The target is Immunity protein 40 domain-containing protein, from Bacteroidales.

Target sequence: MKKYYSLMELGIDAYAFPKQQALIIISKLKEKYVPILGGDVYCLNNRLITDSYDSWYCNLEAGETQQHFVERSCLVAKKYIENYPENDIVKKLFSIVTETDIFKYIE

Starting nanobody (VHH), numbered sequentially along the chain: EVQLVESGGGVVQPGGSLRLSCAASGFSIKRALLSWVRQAPGKGPEWVSYINHDESDKRYADSVKGRFTISRDNSKNTLYLQMNSLRPEDTALYYCAKPKVYGGGLVFNLSSQGTLVTVSS

Modelled complex:
């Protein structure tokens, strides 16, 4: 599998990642104090990418510090992705949404 | 076929209650973010509420906070909106939607057709 996939065939100017690569990206975002606002899940069957209609959100809580929000939002994303079921035939891809472009964290 | 189908709309007096249902078919709601949206006559759409995949986060527009309750029943693959203490300004077409997190949640990759709620004396 590739480390990332373009979503442009779905009209989305973004990338999606297999589970293991998504977890690496989350670790890098946490290290750089970048909160994760949520993400969308896609299916990869052979070479075709389709929407799974699954997503998660993480919003700032009242009175929450930015540092705590970064830690909590990265943990929420990590748990959602780690526990997401997949099989050898239909793989899952995860997009990760932040306020800033995450491309500089992929490398 | 992937779709959302809502029900439970109708005419009710001010102070009354209604419960809306939104049944999903063709996909499981178990891991989905789900929303209710309303559109009053001659106005643009207004977000009402969302519920996270595991019910850990439920949020409401200020205009409905304390009166409306969003819930989900994953075993029935259904989303609900309990509307209490209804007011004439709650009159709108109500529909459920699956927002996409990309684009700030204002882009829906799936929505229902809508059920009319009319609050009048």
């Amino acid at each position: 599998m590739k480390k990332y996939y373009s979503l442009m065939e779905l009209g989305i100017d973004a990338y999606a990642f297999p589970k293991q690569q998504a977890l690496i990206i989350i670790s890098k975002l946490k290290e750089k104090y970048v909160p994760i606002l949520g993400g969308d899940v896609y299916c990869l069957n052979n070479r075709l990418i389709t929407d799974s209609y699954d997503s998660w959100y993480c919003n700032l809580e009242a009175g929450e510090t930015q540092q705590h929000f970064v830690e909590r939002s990265c943990l929420v994303a990590k748990k959602y992705i780690e526990n997401y079921p997949e099989n050898d035939i239909v793989k899952k891809l995860f997009s990760i949404v932040t306020e800033t472009d995450i491309f500089k964290y992929i490398e | 076929e992937v779709q959302l189908v809502e029900s439970g709309g109708g005419v009710v007096q001010p102070g009354g209650s209604l419960r809306l249902s939104c049944a999903a078919s063709g996909f499981s709601i178990k891991r989905a973010l789900l929303s209710w949206v309303r559109q009053a006559p001659g106005k643009g759409p207004e977000w009402v509420s969302y519920i996270n995949h595991d019910e850990s986060d439920k949020r409401y527009a200020d205009s409905v906070k304390g009166r409306f309750t969003i819930s989900r029943d994953n075993s029935k693959n259904t989303l609900y909106l309990q509307m209490n203490s209804l007011r004439p300004e709650d009159t709108a077409l109500y529909y459920c939607a699956k927002p996409k997190v990309y684009g700030g949640g204002l882009v829906f990759n799936l929505s229902s057709q809508g059920t009319l709620v009319t609050v009048s004396s």

None of these binders has been made or tested; their structures and binding effects are all computed predictions.

## Round 1: Val101

The binder is modified through p.Val101Pro, and its predicted affinity for the target falls. Val101, in the binder's third complementarity-determining loop (CDR3), rests against target Gly38, Gly39, Asp40, Tyr57 and Val97, and its backbone hydrogen-bonds to Asp40. The proline variant cannot be placed reliably on the target, but proline restricts the backbone and lacks an amide hydrogen, either of which could upset this fit. The working design keeps valine.

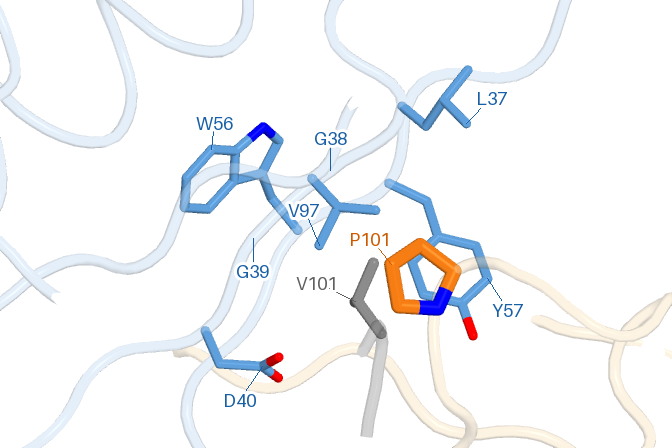
The p.Val101Pro change, with the old side chain in gray, the new one in orange and target residues, including Gly38, Gly39, Asp40, Tyr57 and Val97, in blue. Here and below, any dashes link polar atoms that lie close in one sampled model; only those that persist from model to model count as bonds in the text.

## Round 2: Asp57

With p.Asp57Tyr, predicted binding is probably indistinguishable from that of the working design. Binder Asp57, in CDR2, only grazes target Asn59, whereas tyrosine lies against target Tyr57 and hydrogen-bonds to the Asn59 backbone. Elsewhere, binder Leu33 gains a backbone hydrogen bond to target Ser55, and binder Lys98 a salt bridge to target Asp40, while binder Tyr50 loses its hydrogen bond to Asn59. Gains and losses may cancel, and aspartate stays.

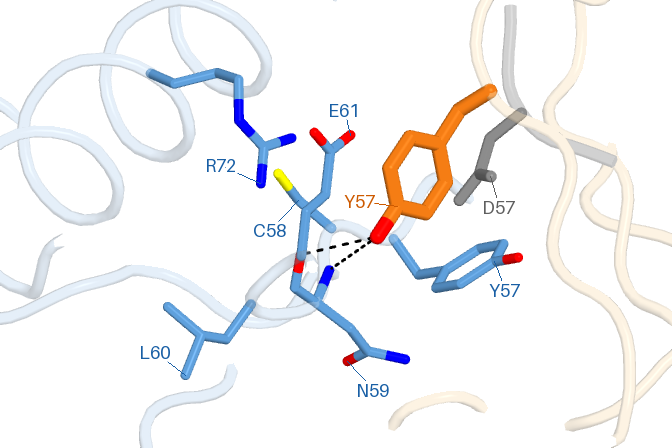
The p.Asp57Tyr change beside target Tyr57, Cys58, Asn59 and Leu60.

## Round 3: Val101

Calculations indicate that p.Val101Asn strongly disfavors complex formation. No dependable bound structure emerges, so the explanation rests on valine's contacts. Asparagine is similar in size but polar, and burying its amide against target Tyr57 and Val97 would probably cost hydrogen bonds to water without replacing them. The change is dropped.

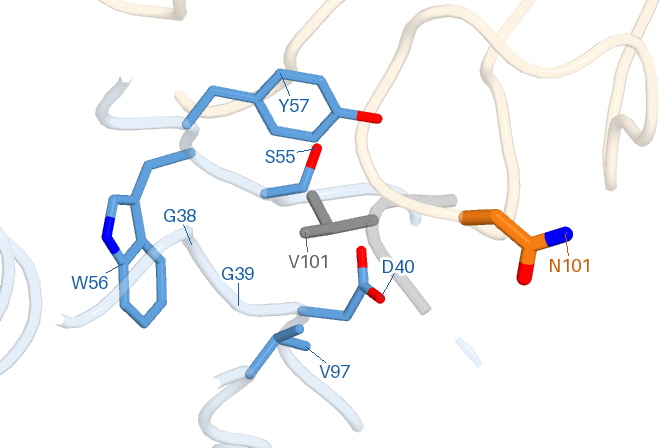
The p.Val101Asn change among target Gly38, Gly39, Asp40, Tyr57 and Val97.

## Round 4: Ser28

Through p.Ser28Lys the binder is altered in CDR1, and its predicted affinity holds steady. Both serine and lysine merely brush target Asp54. A positive charge near an aspartate can look attractive, but such pairings often contribute little when loosely held in water. Serine remains.

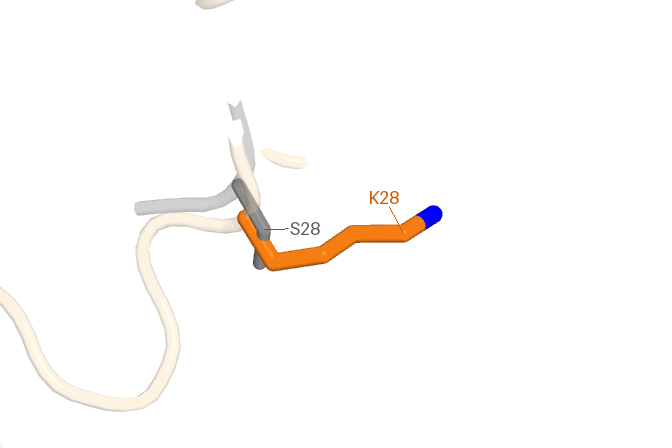
The p.Ser28Lys change, with no target residue near enough to be drawn.

## Round 5: Lys100

With p.Lys100Arg, the binder is predicted to hold the target more tightly than the working design does. Lys100, in CDR3, touches target Ile12 and Asp40 and forms a salt bridge with target Asp51. Arginine retains only the contact with Ile12, so the contacts do not explain the gain. Arg100 enters the working design.

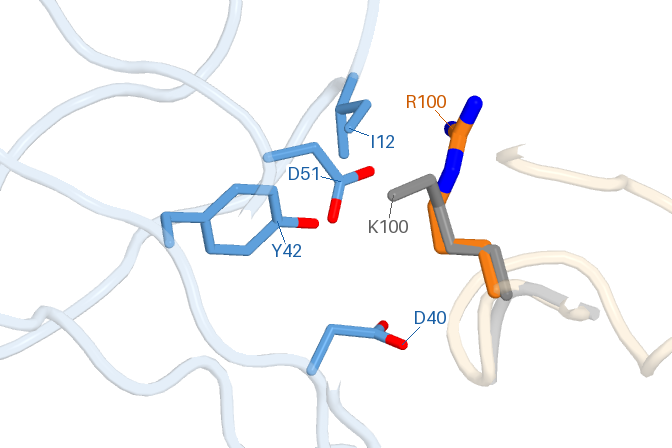
The p.Lys100Arg change near target Ile12, Asp40, Tyr42 and Asp51.

## Round 6: Arg100

Calculations indicate that p.Arg100Pro weighs heavily against complex formation. Arginine leans on target Ile12, while the proline variant has no trustworthy placement. Proline may be too short to reach Ile12, and its ring may distort the backbone leading into binder Val101. Arginine is retained.

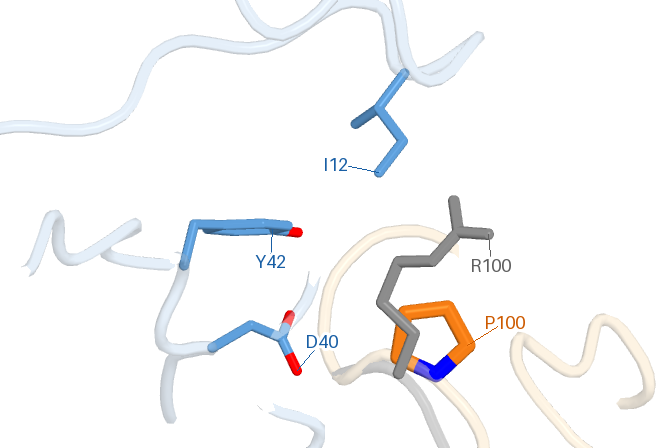
The p.Arg100Pro change near target Ile12, Asp40 and Tyr42.

## Round 7: Leu33

The binder is modified through p.Leu33Tyr, and its computed affinity stays about level. At the end of CDR1, either residue lies against target Ser55 and Tyr57, although tyrosine lacks leucine's backbone hydrogen bond to Ser55. Binder Arg59 now meets target Asn59, and binder Arg100 pairs with target Asp51. In exchange, binder Tyr50 loses its bond to Asn59 and binder Lys98 its contact with target Asp54. There seems to be room for a ring but no reward for it, so leucine stays.

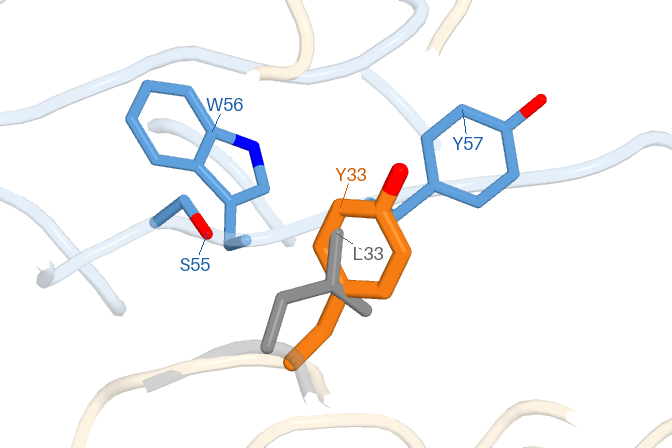
The p.Leu33Tyr change beside target Ser55, Trp56 and Tyr57.

## Round 8: Val101

With p.Val101Phe, binding is expected to be far looser than in the working design. The variant finds no convincing position on the target. Valine sits against a target strand at Gly38 and Gly39, where the surface is backbone and has no side chains to move aside. Phenylalanine is hydrophobic too, but probably too large for that space, and it is not kept.

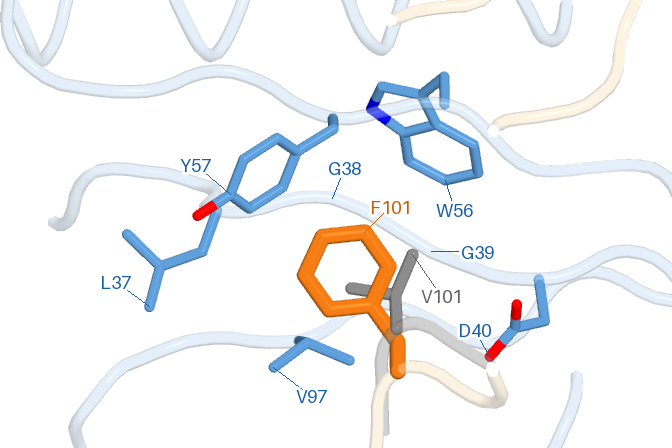
The p.Val101Phe change among target Gly38, Gly39, Asp40, Tyr57 and Val97.

## Round 9: Leu33

Calculations indicate that p.Leu33Ser disfavors complex formation. Serine preserves the backbone pairing with target Ser55, adds a side-chain hydrogen bond to that backbone and still touches target Tyr57. Binder Asp57 replaces binder Tyr50 in bonding to target Asn59, and binder Pro99 reaches target Tyr57. What serine lacks is the packing against Ser55 that leucine and tyrosine share, which suggests that covering this surface matters more than an added polar bond. Leucine stays.

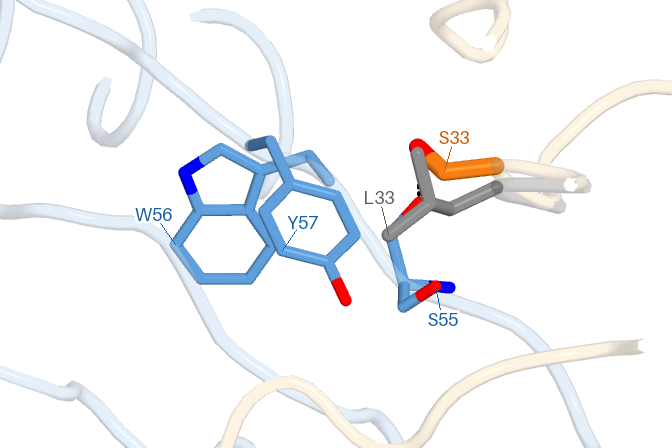
The p.Leu33Ser change beside target Ser55, Trp56 and Tyr57.

## Round 10: Val101

The binder is altered through p.Val101Tyr, and its predicted affinity falls sharply. Valine's close fit over target Gly38 and Gly39 gives way to a complex too uncertain to interpret. Tyrosine presumably crowds the site as phenylalanine would. Taken with proline and asparagine, this points to a need for a compact, nonpolar side chain on an ordinary backbone, and valine remains.

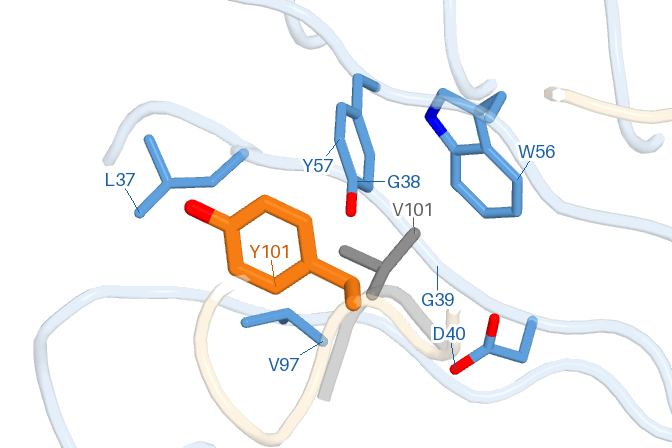
The p.Val101Tyr change among target Gly38, Gly39, Asp40, Tyr57 and Val97.

## Round 11: Ala32

With p.Ala32Val, modelled binding is much looser than in the working design. Ala32, in CDR1, only skims target Tyr53, Asp54 and Ser55, and the valine variant yields no reliable arrangement. Light contact need not mean spare room: a branched side chain might displace binder Arg31 and Leu33 on either side, or disturb the loop's own fold. Alanine is kept.

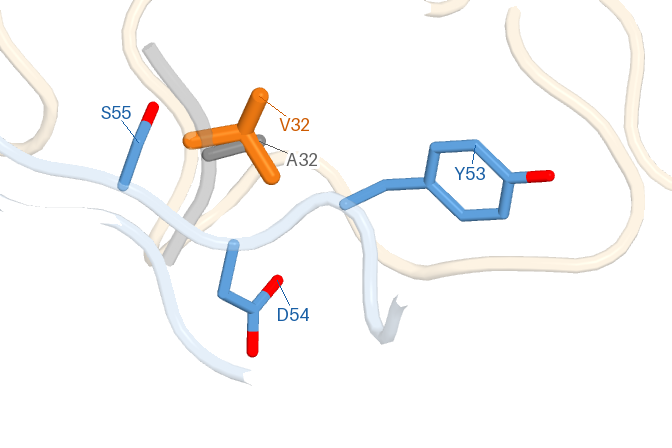
The p.Ala32Val change near target Tyr53, Asp54 and Ser55.

## Round 12: Arg31

Calculations indicate that p.Arg31His works against complex formation. Arg31, in CDR1, lies against target Asp54, Tyr80, Tyr84 and Pro85, with backbone hydrogen bonds to target Ser55 and Tyr80. Histidine keeps much of this but loses the packing on Tyr80 and the bond to Ser55, perhaps because it is shorter and stiffer. New links from binder Pro99 to Ser55 and binder Arg100 to target Asp51 apparently do not compensate. Arginine stays.

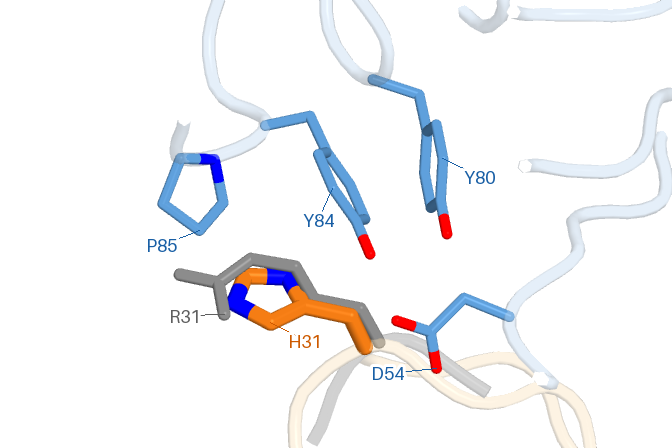
The p.Arg31His change among target Asp54, Tyr80, Tyr84 and Pro85.

## Round 13: Asp57

The binder is modified through p.Asp57Glu, and its predicted affinity drops. Aspartate sits at the fringe of target Asn59, and the longer glutamate makes only glancing contact with target Tyr57, Cys58 and Asn59. Binder Arg100 also gains a salt bridge to target Asp51. These contacts do not account for the loss, and the change is set aside.

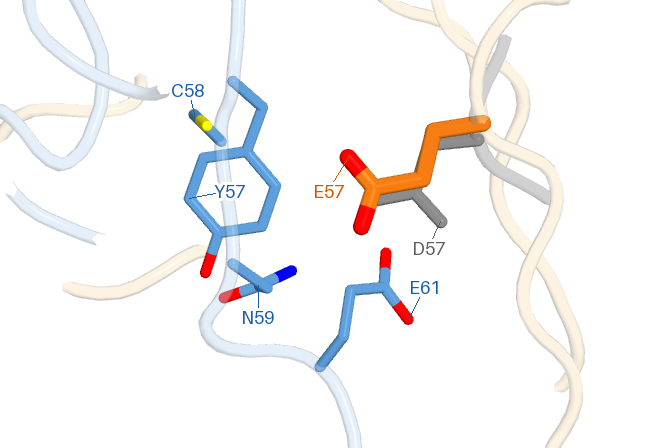
The p.Asp57Glu change near target Tyr57, Cys58, Asn59 and Glu61.

## Round 14: Gly105

With p.Gly105Leu, binding is expected to be tighter than in the working design. Gly105, in CDR3, has no lasting contact with the target. Leucine just reaches target Tyr57, and binder Arg59 settles against target Asn59. A little nonpolar cover for the tyrosine may help, as may a less flexible loop once glycine is gone. Leu105 joins Arg100 in the working design.

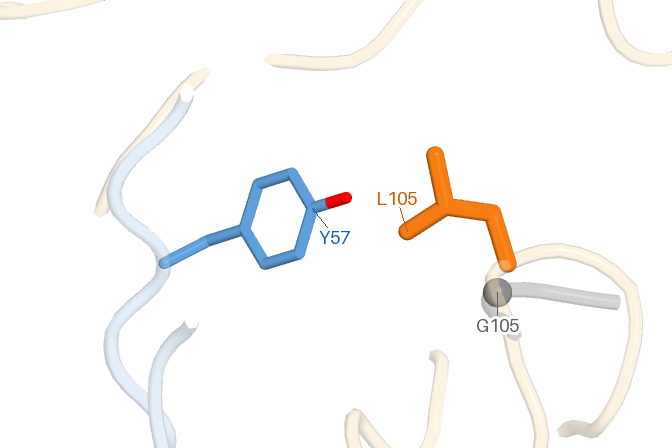
The p.Gly105Leu change beside target Tyr57.

## Round 15: Phe27

Calculations indicate that p.Phe27Met is roughly neutral toward complex formation. Both side chains rest on target Tyr53 from CDR1. Nonpolar bulk seems sufficient here, with no special need for an aromatic ring. The working design keeps phenylalanine.

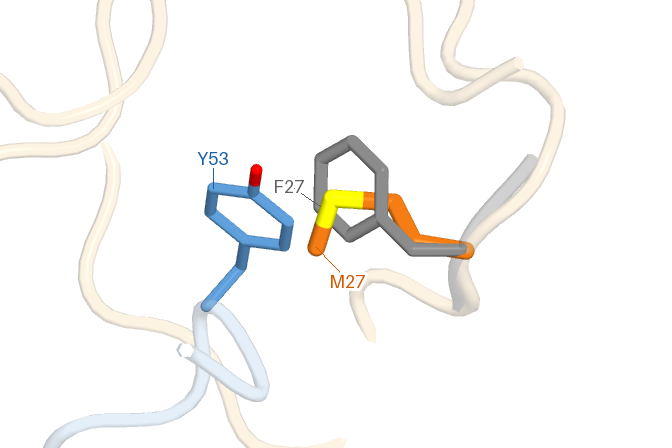
The p.Phe27Met change beside target Tyr53.

## Round 16: His53

Through p.His53Gly the binder is altered in CDR2, and its predicted affinity falls. Histidine lies against Tyr80 on a target helix, and glycine has no side chain to maintain that contact. Binder Tyr50 also loses its hydrogen bond to target Asn59, but that happens without a net penalty in rounds 2 and 7. The missing ring or a floppier loop is therefore the likelier cause, and histidine stays.

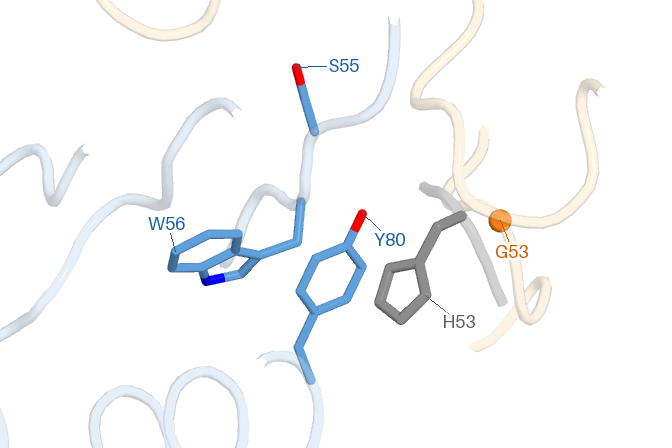
The p.His53Gly change near target Ser55, Trp56 and Tyr80.

## Round 17: Arg100

With p.Arg100Met, computed binding is tighter than in the working design. Methionine touches target Ile12 as arginine does, while binder Tyr102 gains contact with target Asp13 and gives up target Val97. A flexible, uncharged chain plausibly suits isoleucine better than lysine or arginine, since it costs less to remove from water. Met100 is carried forward.

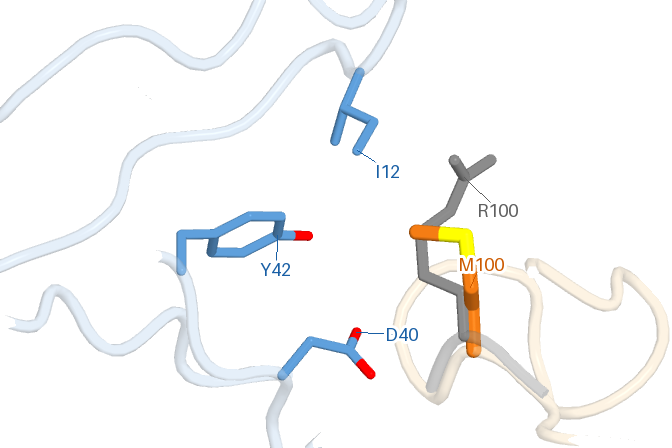
The p.Arg100Met change near target Ile12, Asp40 and Tyr42.

## The resulting design

The best design in the series carries p.Lys100Met/p.Gly105Leu and is predicted to bind far better than the starting nanobody.

Final sequence: EVQLVESGGGVVQPGGSLRLSCAASGFSIKRALLSWVRQAPGKGPEWVSYINHDESDKRYADSVKGRFTISRDNSKNTLYLQMNSLRPEDTALYYCAKPMVYGGLLVFNLSSQGTLVTVSS

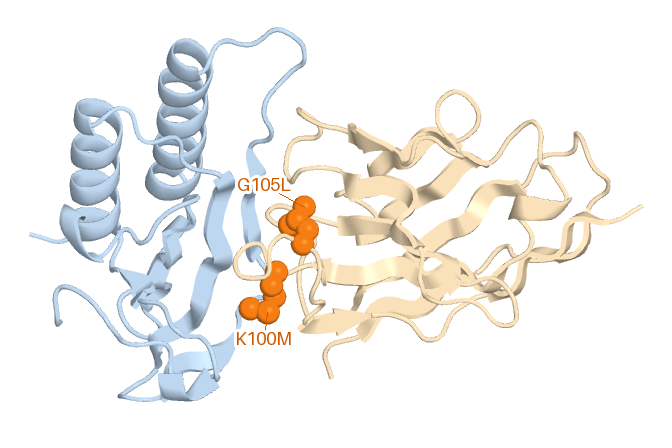
The whole final complex, with the target in pale blue, the binder in pale orange and binder Met100 and Leu105 as orange spheres.

## What the predictions favor

In the binder's CDR3, the predictions favor a compact, nonpolar Val101 over target Gly38 and Gly39, with its backbone bonded to target Asp40. They prefer methionine at binder position 100, against target Ile12, and leucine over glycine at 105, which rests on target Tyr57 in the final model.

In CDR1 and CDR2, they favor the long Arg31 and the ring of His53 against target Tyr80, a small Ala32, and a substantial side chain such as leucine or tyrosine at 33, covering target Ser55 and Tyr57. Binder position 27 accepts phenylalanine or methionine against target Tyr53. Binder Tyr50, Asn52, Arg59, Lys98, Tyr102 and Asn109 supply hydrogen bonds in the final model, but their preferences are untested.

The changes to avoid, by these predictions, are proline at 100 or 101, aromatic residues or asparagine at 101, valine at 32, glutamate at 57, and the smaller replacements tried at 31, 33 and 53. An added salt bridge or hydrogen bond is a poor guide by itself, as this target appears to respond more to side chains that fit its shape and cover its nonpolar surface.